# Substitutions in an antibody Fv against an SRPBCC family protein

The surface covered by this antibody, on an SRPBCC family protein from Paracoccaceae, combined a largely nonpolar helix with a neighboring stretch of strand and loop bearing a tryptophan and several charged residues. All structures were computer models, and effects on binding were predicted from them rather than measured.

Target sequence: MRIETTRDFQRPRARVLAAFRDPGRFSEVMQKFGIASRLAHTQPVPRWDCAVTWRNEPRQFTARLEEVTENEAMHLDVASTLASAGIALDFYDLPDGGCRVIARADVTAHTMMAKLALQSLRLVRGKAEGQLNRMIHAFGRPKV

Starting Fv: VH: QVQLQESGPGLVKPSETLSLTCTVSGFSDFLIFFHWVRQAPGKGLEWLGVITPAGITRYNTPFTSRLTISVDTSKNQFSLKLSSVTAADTAVYYCARYDEFGTSHWGQGTLVTVSS VL: EIVLTQSPDFQSVTPKEKVTITCRASQSVKGNLHWYQQKPDQSPKLLIKHASKLASGIPSRFSGSGSGTDFTLTINSLEAEDAATYYCQQLTGDPLTFGQGTKLEIK

A model of the two together, with the target as the first chain:
């Protein structure tokens, strides 16, 4: 399953990138969305162990964030036993001094039951894209 | 609480089509998967196939040419049709509801005998 | 197709003893293996999900362990009501498959 969203910021690309590079921002965003996270290590790239309660069941997954093209692109890898996601993040300058972030997520099922669940989730693709957009916004906004 | 109940004829003639319906209480979630499983007398459990509320199906390989599973969300029902039956299809047939985590609820089962 | 092989096929056991049943998969099912109890003339009842998580309403004397290809169901003080046939099921592969079953009887 592939989803895509675009978010524009009224901040320079350098400021938005700095927010995404901050491991503390990752933890802040995860907490806002009800996801427990623990930074496991920062080398060679930052990696988090994550947990969430979904429909009264605990779920665990890992996340790793790599800047794949300096100052231009990042890749977030999310992995669990049932499914994984690769999230490509591309950062663009806007003419008015802002920044555009385009997020493209590709979700892959690892089991037959996860494949069926993923096919059912296509019925709510727009809600999934909206959630990704809200997460990108929380990542890139100024610190309060 | 989730409840499932199988219904249909208990006797089917050879070469005809076995047809069963499962009525499910609490048919409200889109991450719910409806399975048919059978058990020949004195034998183990055999998975037949699955259908989603959207009508997406997967069938066990030996049954792909004979098995049809369908869903009617307006009636809270899903059904099984097995064509060209033989005595080897005599079994207790169970319907089951699984969630995305594999938590399952089962009907009581119905014996279907294939006999002349 | 992922074949699940249970051991033993049959076991006669004394109440209050510890009972161990194994399930071996022909290829990795990761942690996506469930255990069922089936009493005579009843439908299967879910005991353990995801190798080790106790299903709702199941007594704590039941436990599960294992990963990958080798899994174990343990009954830590057998009660008379535990006389049943036990099945493992994997939900990773297509088709879904069950083990051949393990019948427990009370001495």
């Amino acid at each position: 399953m592939r989803i895509e969203t675009t978010r524009d910021f009224q901040r320079p690309r350098a400021r938005v990138l700095a927010a995404f590079r901050d491991p503390g921002r990752f933890s802040e965003v995860m907490q806002k969305f009800g996801i427990a996270s623990r930074l496991a290590h920062t080398q060679p790239v930052p990696r988090w162990d994550c947990a969430v309660t979904w429909r009264n069941e605990p779920r665990q997954f890992t996340a790793r964030l790599e800047e794949v093209t300096e100052n231009e692109a990042m890749h977030l890898d999310v992995a669990s036993t049932l499914a994984s996601a690769g999230i490509a993040l591309d950062f663009y300058d806007l003419p008015d001094g802002g920044c555009r972030v385009i997020a493209r997520a590709d979700v892959t099922a690892h089991t037959m039951m996860a494949k069926l669940a993923l096919q059912s989730l296509r019925l709510v693709r727009g809600k999934a894209e909206g959630q990704l957009n809200r997460m990108i916004h929380a990542f890139g906004r100024p610190k309060v | 609480q989730v409840q499932l109940q199988e219904s249909g004829p208990g006797l089917v003639k050879p070469s005809e089509t076995l047809s069963l319906t499962c009525t499910v209480s609490g048919f409200s979630d889109f991450l719910i998967f409806f399975h048919w499983v059978r058990q020949a007398p004195g034998k183990g459990l055999e998975w037949l196939g699955v259908i989603t509320p959207a009508g997406i199906t997967r069938y066990n390989t030996p049954f792909t040419s004979r098995l049809t599973i369908s869903v009617d969300t307006s009636k809270n029902q899903f059904s099984l049709k097995l064509s060209s039956v033989t005595a080897a299809d005599t079994a207790v047939y169970y319907c089951a509801r699984y969630d995305e985590f594999g938590t399952s609820h089962w009907g009581q089962g119905t014996l279907v005998t294939v006999s002349s | 197709e992922i074949v699940l092989t249970q051991s033993p096929d049959f076991q006669s056991v004394t109440p209050k003893e510890k009972v161990t049943i194994t399930c071996r998969a022909s290829q990795s099912v990761k942690g996506n293996l469930h255990w069922y109890q089936q009493k005579p003339d009843q439908s299967p009842k879910l005991l353990i999900k995801h190798a080790s998580k106790l299903a709702s309403g199941i007594p704590s004397r039941f436990s599960g362990s294992g990963s990958g290809t080798d899994f174990t169901l343990t009954i830590n003080s057998l009660e008379a009501e535990d006389a049943a046939t036990y099945y493992c099921q994997q939900l990773t592969g297509d088709p879904l498959t069950f083990g051949q079953g393990t019948k427990l009887e009370i001495k």

HC and LC denote the antibody's heavy and light chains, each numbered sequentially. Initially, HC Phe30, Leu31 and Phe33 lay along the target helix, HC Trp47 and LC Leu96 met target Met112, and salt bridges reached target Arg55 and Glu57. Each variant was compared with the reference, the best design up to that round.

## Round 1: HC R58D + LC T92L

Introducing HC R58D + LC T92L increased the predicted affinity, and both substitutions were carried forward. HC Asp58 rested against target Leu116, which the arginine had only grazed. LC Leu92 kept the backbone hydrogen bond to target Met112 and added packing against Thr111. Closer packing at either site may have explained the gain.

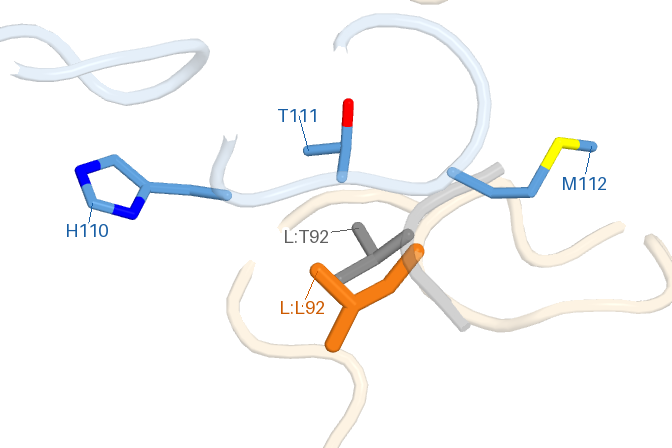
LC T92L is shown beside target His110, Thr111 and Met112, with the old side chain gray, the new one orange and target residues blue. Each close-up shows one of several predicted models, with close polar atoms joined by dashes; the discussion ignores those that don't recur across predictions.

## Round 2: HC F33Y + LC L91V

Weaker binding was computed for HC F33Y + LC L91V, so the reference stood. HC Phe33 had covered target Met113, Leu116 and Ala117; tyrosine kept only Met113, hydrogen-bonding to its backbone. LC position 91 made marginal contact with either side chain. This round alone could not separate the two effects.

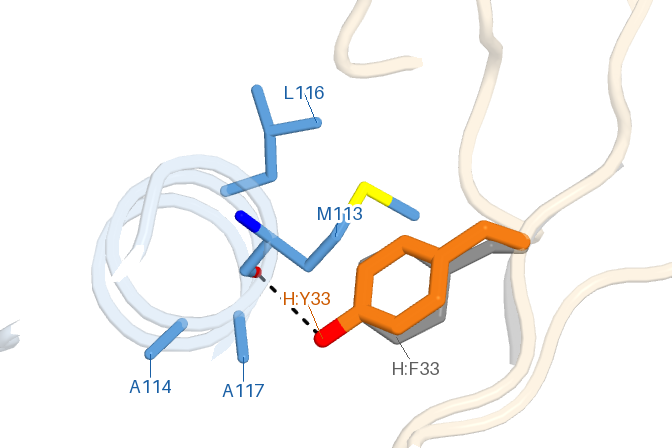
HC F33Y is shown with target Met113, Ala114, Leu116 and Ala117.

## Round 3: HC E100Y

The change HC E100Y loosened the antibody's modelled hold and was discarded. Glutamate had hydrogen-bonded to target Thr111, whereas tyrosine lay against target Leu82, Met113, Ala114 and Ala117. The new packing apparently did not make up for that bond and for helix contacts lost by HC Phe30, Leu31 and Asp58.

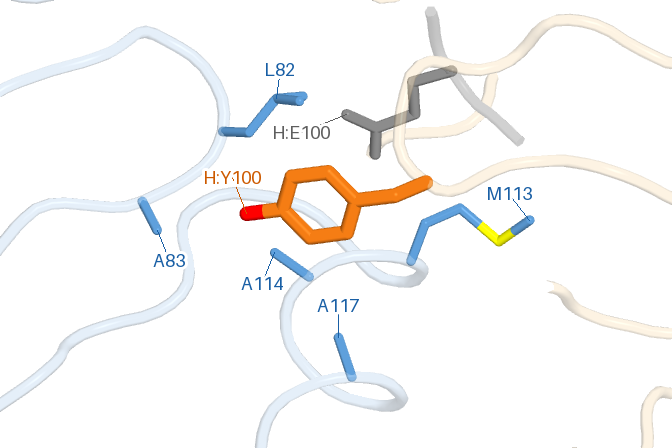
HC E100Y is shown near target Leu82, Met113, Ala114 and Ala117, with the old binder superimposed on the new pose.

## Round 4: HC F33Y

HC F33Y alone was predicted to leave the antibody binding less tightly, and was not kept. Tyrosine again traded contact with target Leu116 and Ala117 for a hydrogen bond to the Met113 backbone. Accommodating the hydroxyl probably drew the ring away from this nonpolar surface.

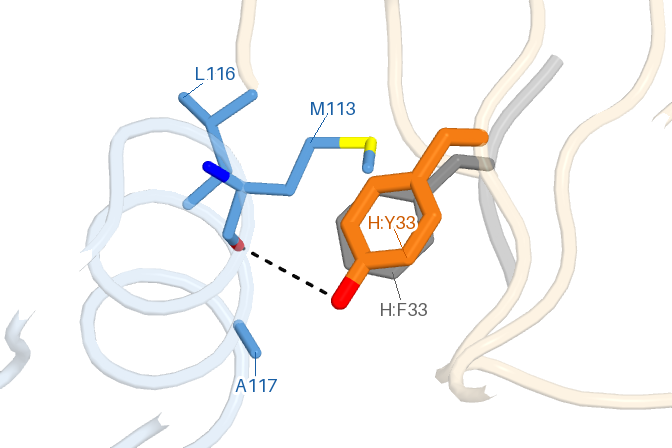
HC F33Y is shown against target Met113, Leu116 and Ala117.

## Round 5: LC G93K + LC L96Y

Given LC G93K + LC L96Y, the variant was expected to fall short of the reference in binding, and was dropped. The lysine found no stable partner, while tyrosine met target Met112 as leucine had. HC Phe30 and Leu31 both lost target Leu121, but the local contacts offered no clear cause.

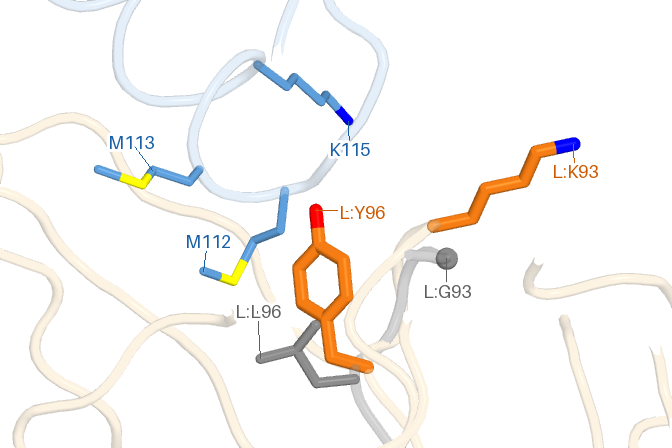
LC G93K + LC L96Y is shown near target Met112, Met113 and Lys115.

## Round 6: HC L31M + LC L91P

Introducing HC L31M + LC L91P greatly decreased the predicted affinity, and neither was retained. Methionine preserved leucine's packing against target Trp54 and Ala117 but lost Leu121 and a backbone hydrogen bond to Arg55. LC Pro91 remained peripheral, although proline can distort a loop. Either substitution could have been responsible.

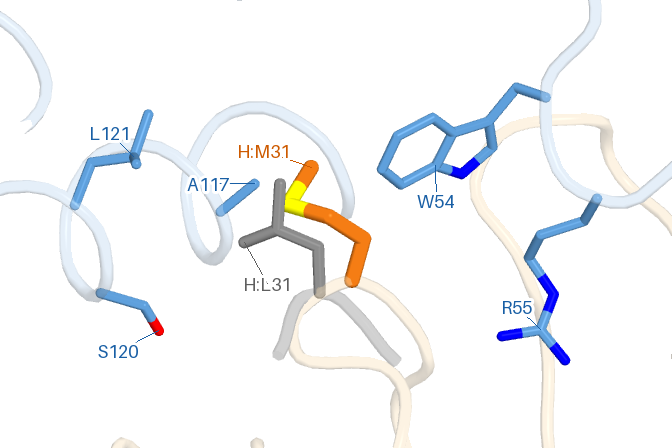
HC L31M is shown among target Trp54, Arg55, Ala117 and Leu121.

## Round 7: HC R97Q

Essentially unaltered binding was computed for HC R97Q, so the reference kept its arginine. Glutamine removed a positive charge near target Arg55 but made no lasting contact itself. Any relief of repulsion may have been offset as packing shifted along the helix.

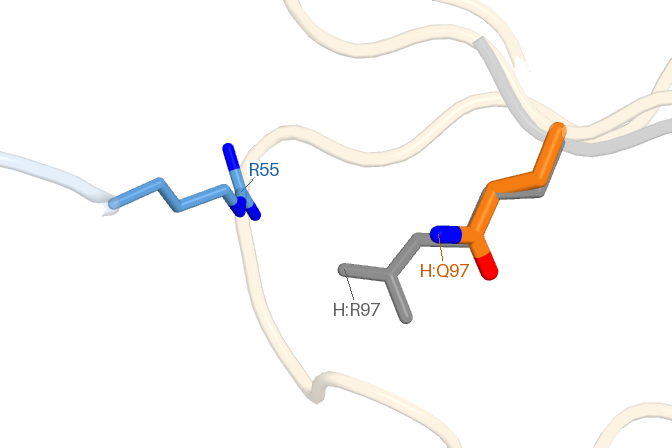
HC R97Q is shown with target Arg55.

## Round 8: HC F101N + HC G102E

The change HC F101N + HC G102E loosened the predicted hold and was set aside. HC Phe101 had leaned on target Arg59 and Leu82; asparagine instead hydrogen-bonded to Glu57 and Arg59. HC Glu102 reached target Met113, whereas glycine had only brushed Arg59. Losing the ring or placing a charge beside nonpolar surface may have outweighed the new bonds.

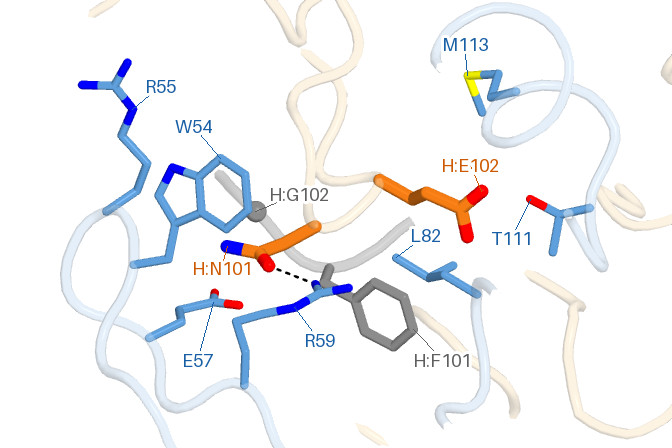
HC F101N + HC G102E is shown near target Glu57, Arg59, Leu82 and Met113.

## Round 9: HC I32Y

HC I32Y was predicted to leave the antibody binding more tightly, and it joined the reference. Both side chains lay against target Arg55, but an aromatic ring may better suit its flat, positive guanidinium group. Target Arg55 also no longer sat close to HC Arg97, possibly easing repulsion.

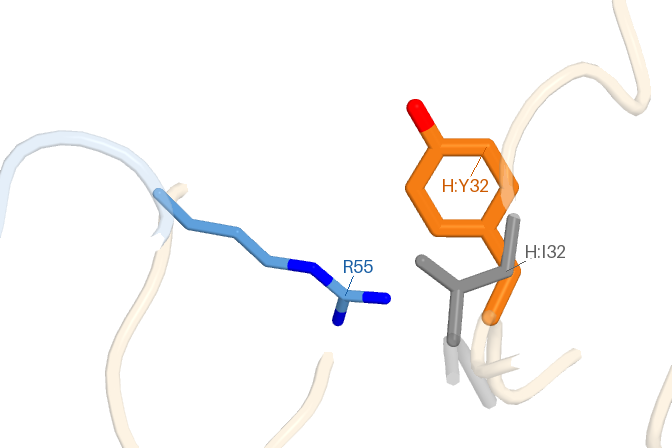
HC I32Y is shown beside target Arg55.

## Round 10: HC F101Y + LC N32F

Given HC F101Y + LC N32F, the variant was expected to surpass the reference in binding, and replaced it. HC Tyr101 gave up target Arg59, kept Leu82 and gained a hydrogen bond to Thr81. LC Asn32 had only skimmed target Thr111, whereas phenylalanine covered Thr81, Leu82 and Thr111. Together the rings apparently extended the interface over these loops, though their separate contributions were unknown.

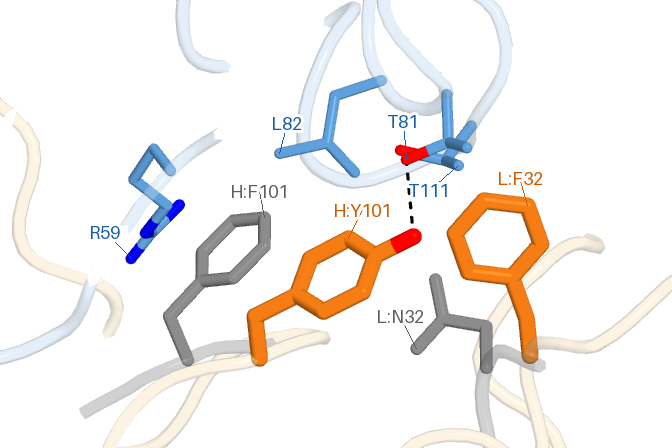
HC F101Y + LC N32F is shown with target Arg59, Thr81, Leu82 and Thr111.

## Round 11: HC F30Y

Introducing HC F30Y sharply decreased the predicted affinity, so phenylalanine stayed. It had spanned target Ser120, Leu121 and Val124, but tyrosine retained only Leu121. HC Thr52 also lost its hydrogen bond to target Ser120. The hydroxyl, costly to bury without a partner, probably suited this patch poorly.

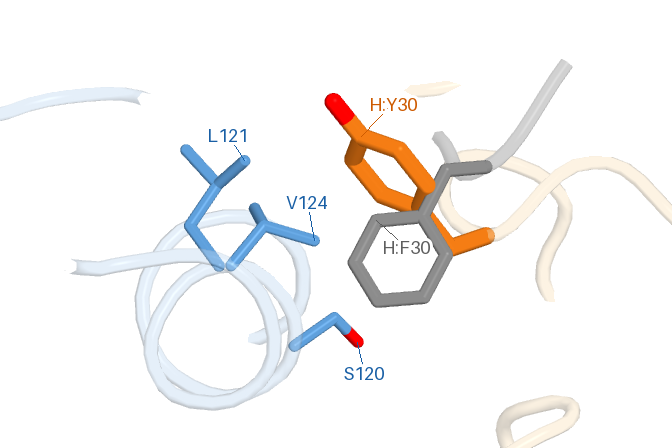
HC F30Y is shown against target Ser120, Leu121 and Val124.

## Round 12: HC I56S + HC E100M

Weaker binding was computed for HC I56S + HC E100M, and both were discarded. Serine hydrogen-bonded to target Gln119 but lacked isoleucine's packing against Leu116 and Ser120. Methionine kept glutamate's packing partners without its hydrogen bond to target Thr111. That loss echoed round 3, although either substitution might have contributed.

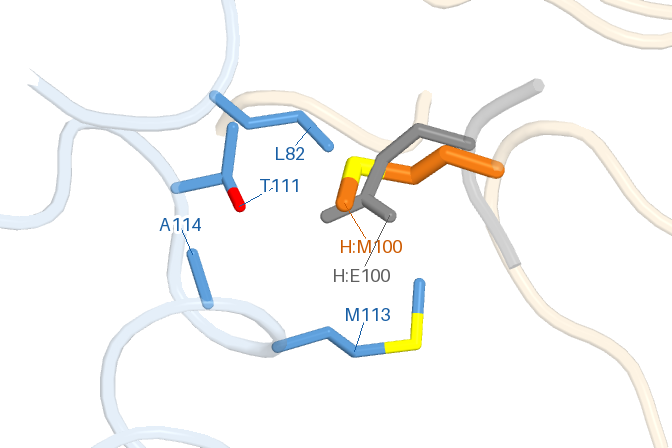
HC E100M is shown with target Leu82, Thr111, Met113 and Ala114.

## Round 13: HC D58S + HC Y101R

The change HC D58S + HC Y101R loosened the modelled hold, leaving the reference in place. Serine scarcely reached target Met112 and Leu116, where aspartate had rested. Arginine left target Thr81 and Leu82 for a salt bridge with Glu57, but also approached the positive Arg59. Repulsion and lost packing plausibly outweighed the new bridge.

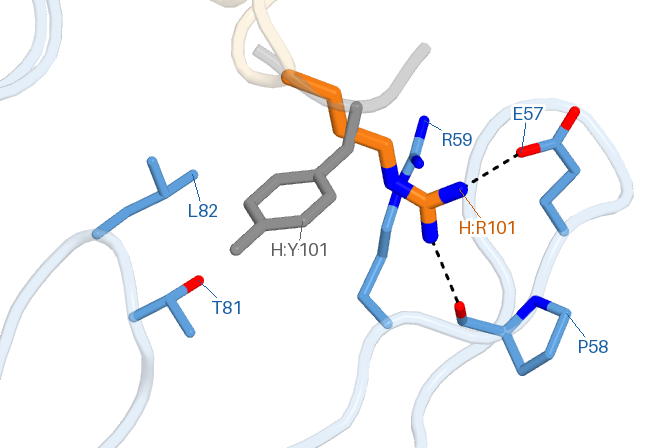
HC Y101R is shown near target Glu57, Arg59, Thr81 and Leu82.

## Round 14: HC E100D + LC L96R

HC E100D + LC L96R was predicted to leave the antibody binding far less tightly, and was rejected. The variant could not be placed reliably on the target, so any explanation was tentative. The shorter aspartate might have missed target Thr111, or arginine might have brought a charge to where leucine had met target Met112.

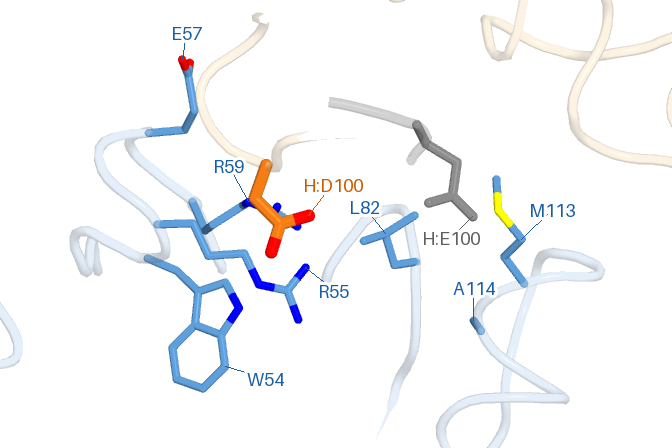
HC E100D is shown near target Trp54, Arg55, Leu82 and Met113, with the variant superimposed on the earlier design's pose.

## Round 15: HC F33L

Given HC F33L, the variant was expected to bind less well than the reference, and was not adopted. Leucine kept target Met113 and gained Leu116 but lost Ala117. Tyrosine had also lost that alanine, suggesting that an unmodified phenyl ring fitted here better than either alternative.

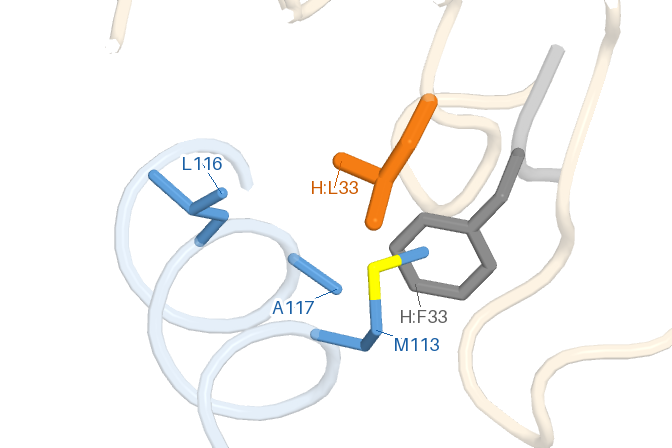
HC F33L is shown against target Met113, Leu116 and Ala117.

## The final design and the target's preferences

The best design came from round 10 and carried HC I32Y + R58D + F101Y and LC N32F + T92L. It was predicted to bind far better than the starting Fv, with a confidently modelled interface.

Final Fv: VH: QVQLQESGPGLVKPSETLSLTCTVSGFSDFLYFFHWVRQAPGKGLEWLGVITPAGITDYNTPFTSRLTISVDTSKNQFSLKLSSVTAADTAVYYCARYDEYGTSHWGQGTLVTVSS VL: EIVLTQSPDFQSVTPKEKVTITCRASQSVKGFLHWYQQKPDQSPKLLIKHASKLASGIPSRFSGSGSGTDFTLTINSLEAEDAATYYCQQLLGDPLTFGQGTKLEIK

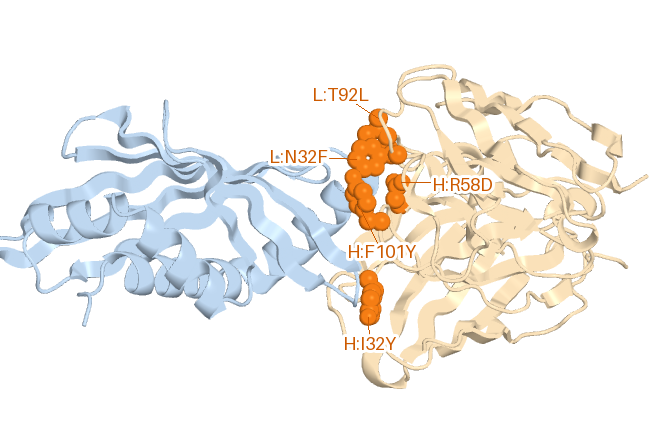
The final complex is shown with the target pale blue, the binder pale orange and side chains that differ from the start as orange spheres.

Along the target helix, the predictions favored nonpolar side chains: phenylalanine at HC 30 and 33 and, on evidence from paired substitutions, leucine at HC 31, LC 92 and LC 96 and isoleucine at HC 56. HC Asp58 added packing against target Met112 and Leu116.

Over target Thr81, Leu82 and Thr111, they favored the aromatic pair HC Tyr101 and LC Phe32, with HC Glu100 supplying a hydrogen bond. Beside target Arg55 they favored HC Tyr32, while HC Asp29 and Asp99 and LC Lys49 and Lys53, none of them varied, formed salt bridges to the charged stretch.

The predictions disfavored hydroxyls on the rings at HC 30 and 33 and, less certainly, small side chains at HC 56 and 58, positive charge near target Arg59 or Met112, and loss of the hydrogen bond to target Thr111. New polar contacts seldom compensated for the nonpolar packing they displaced.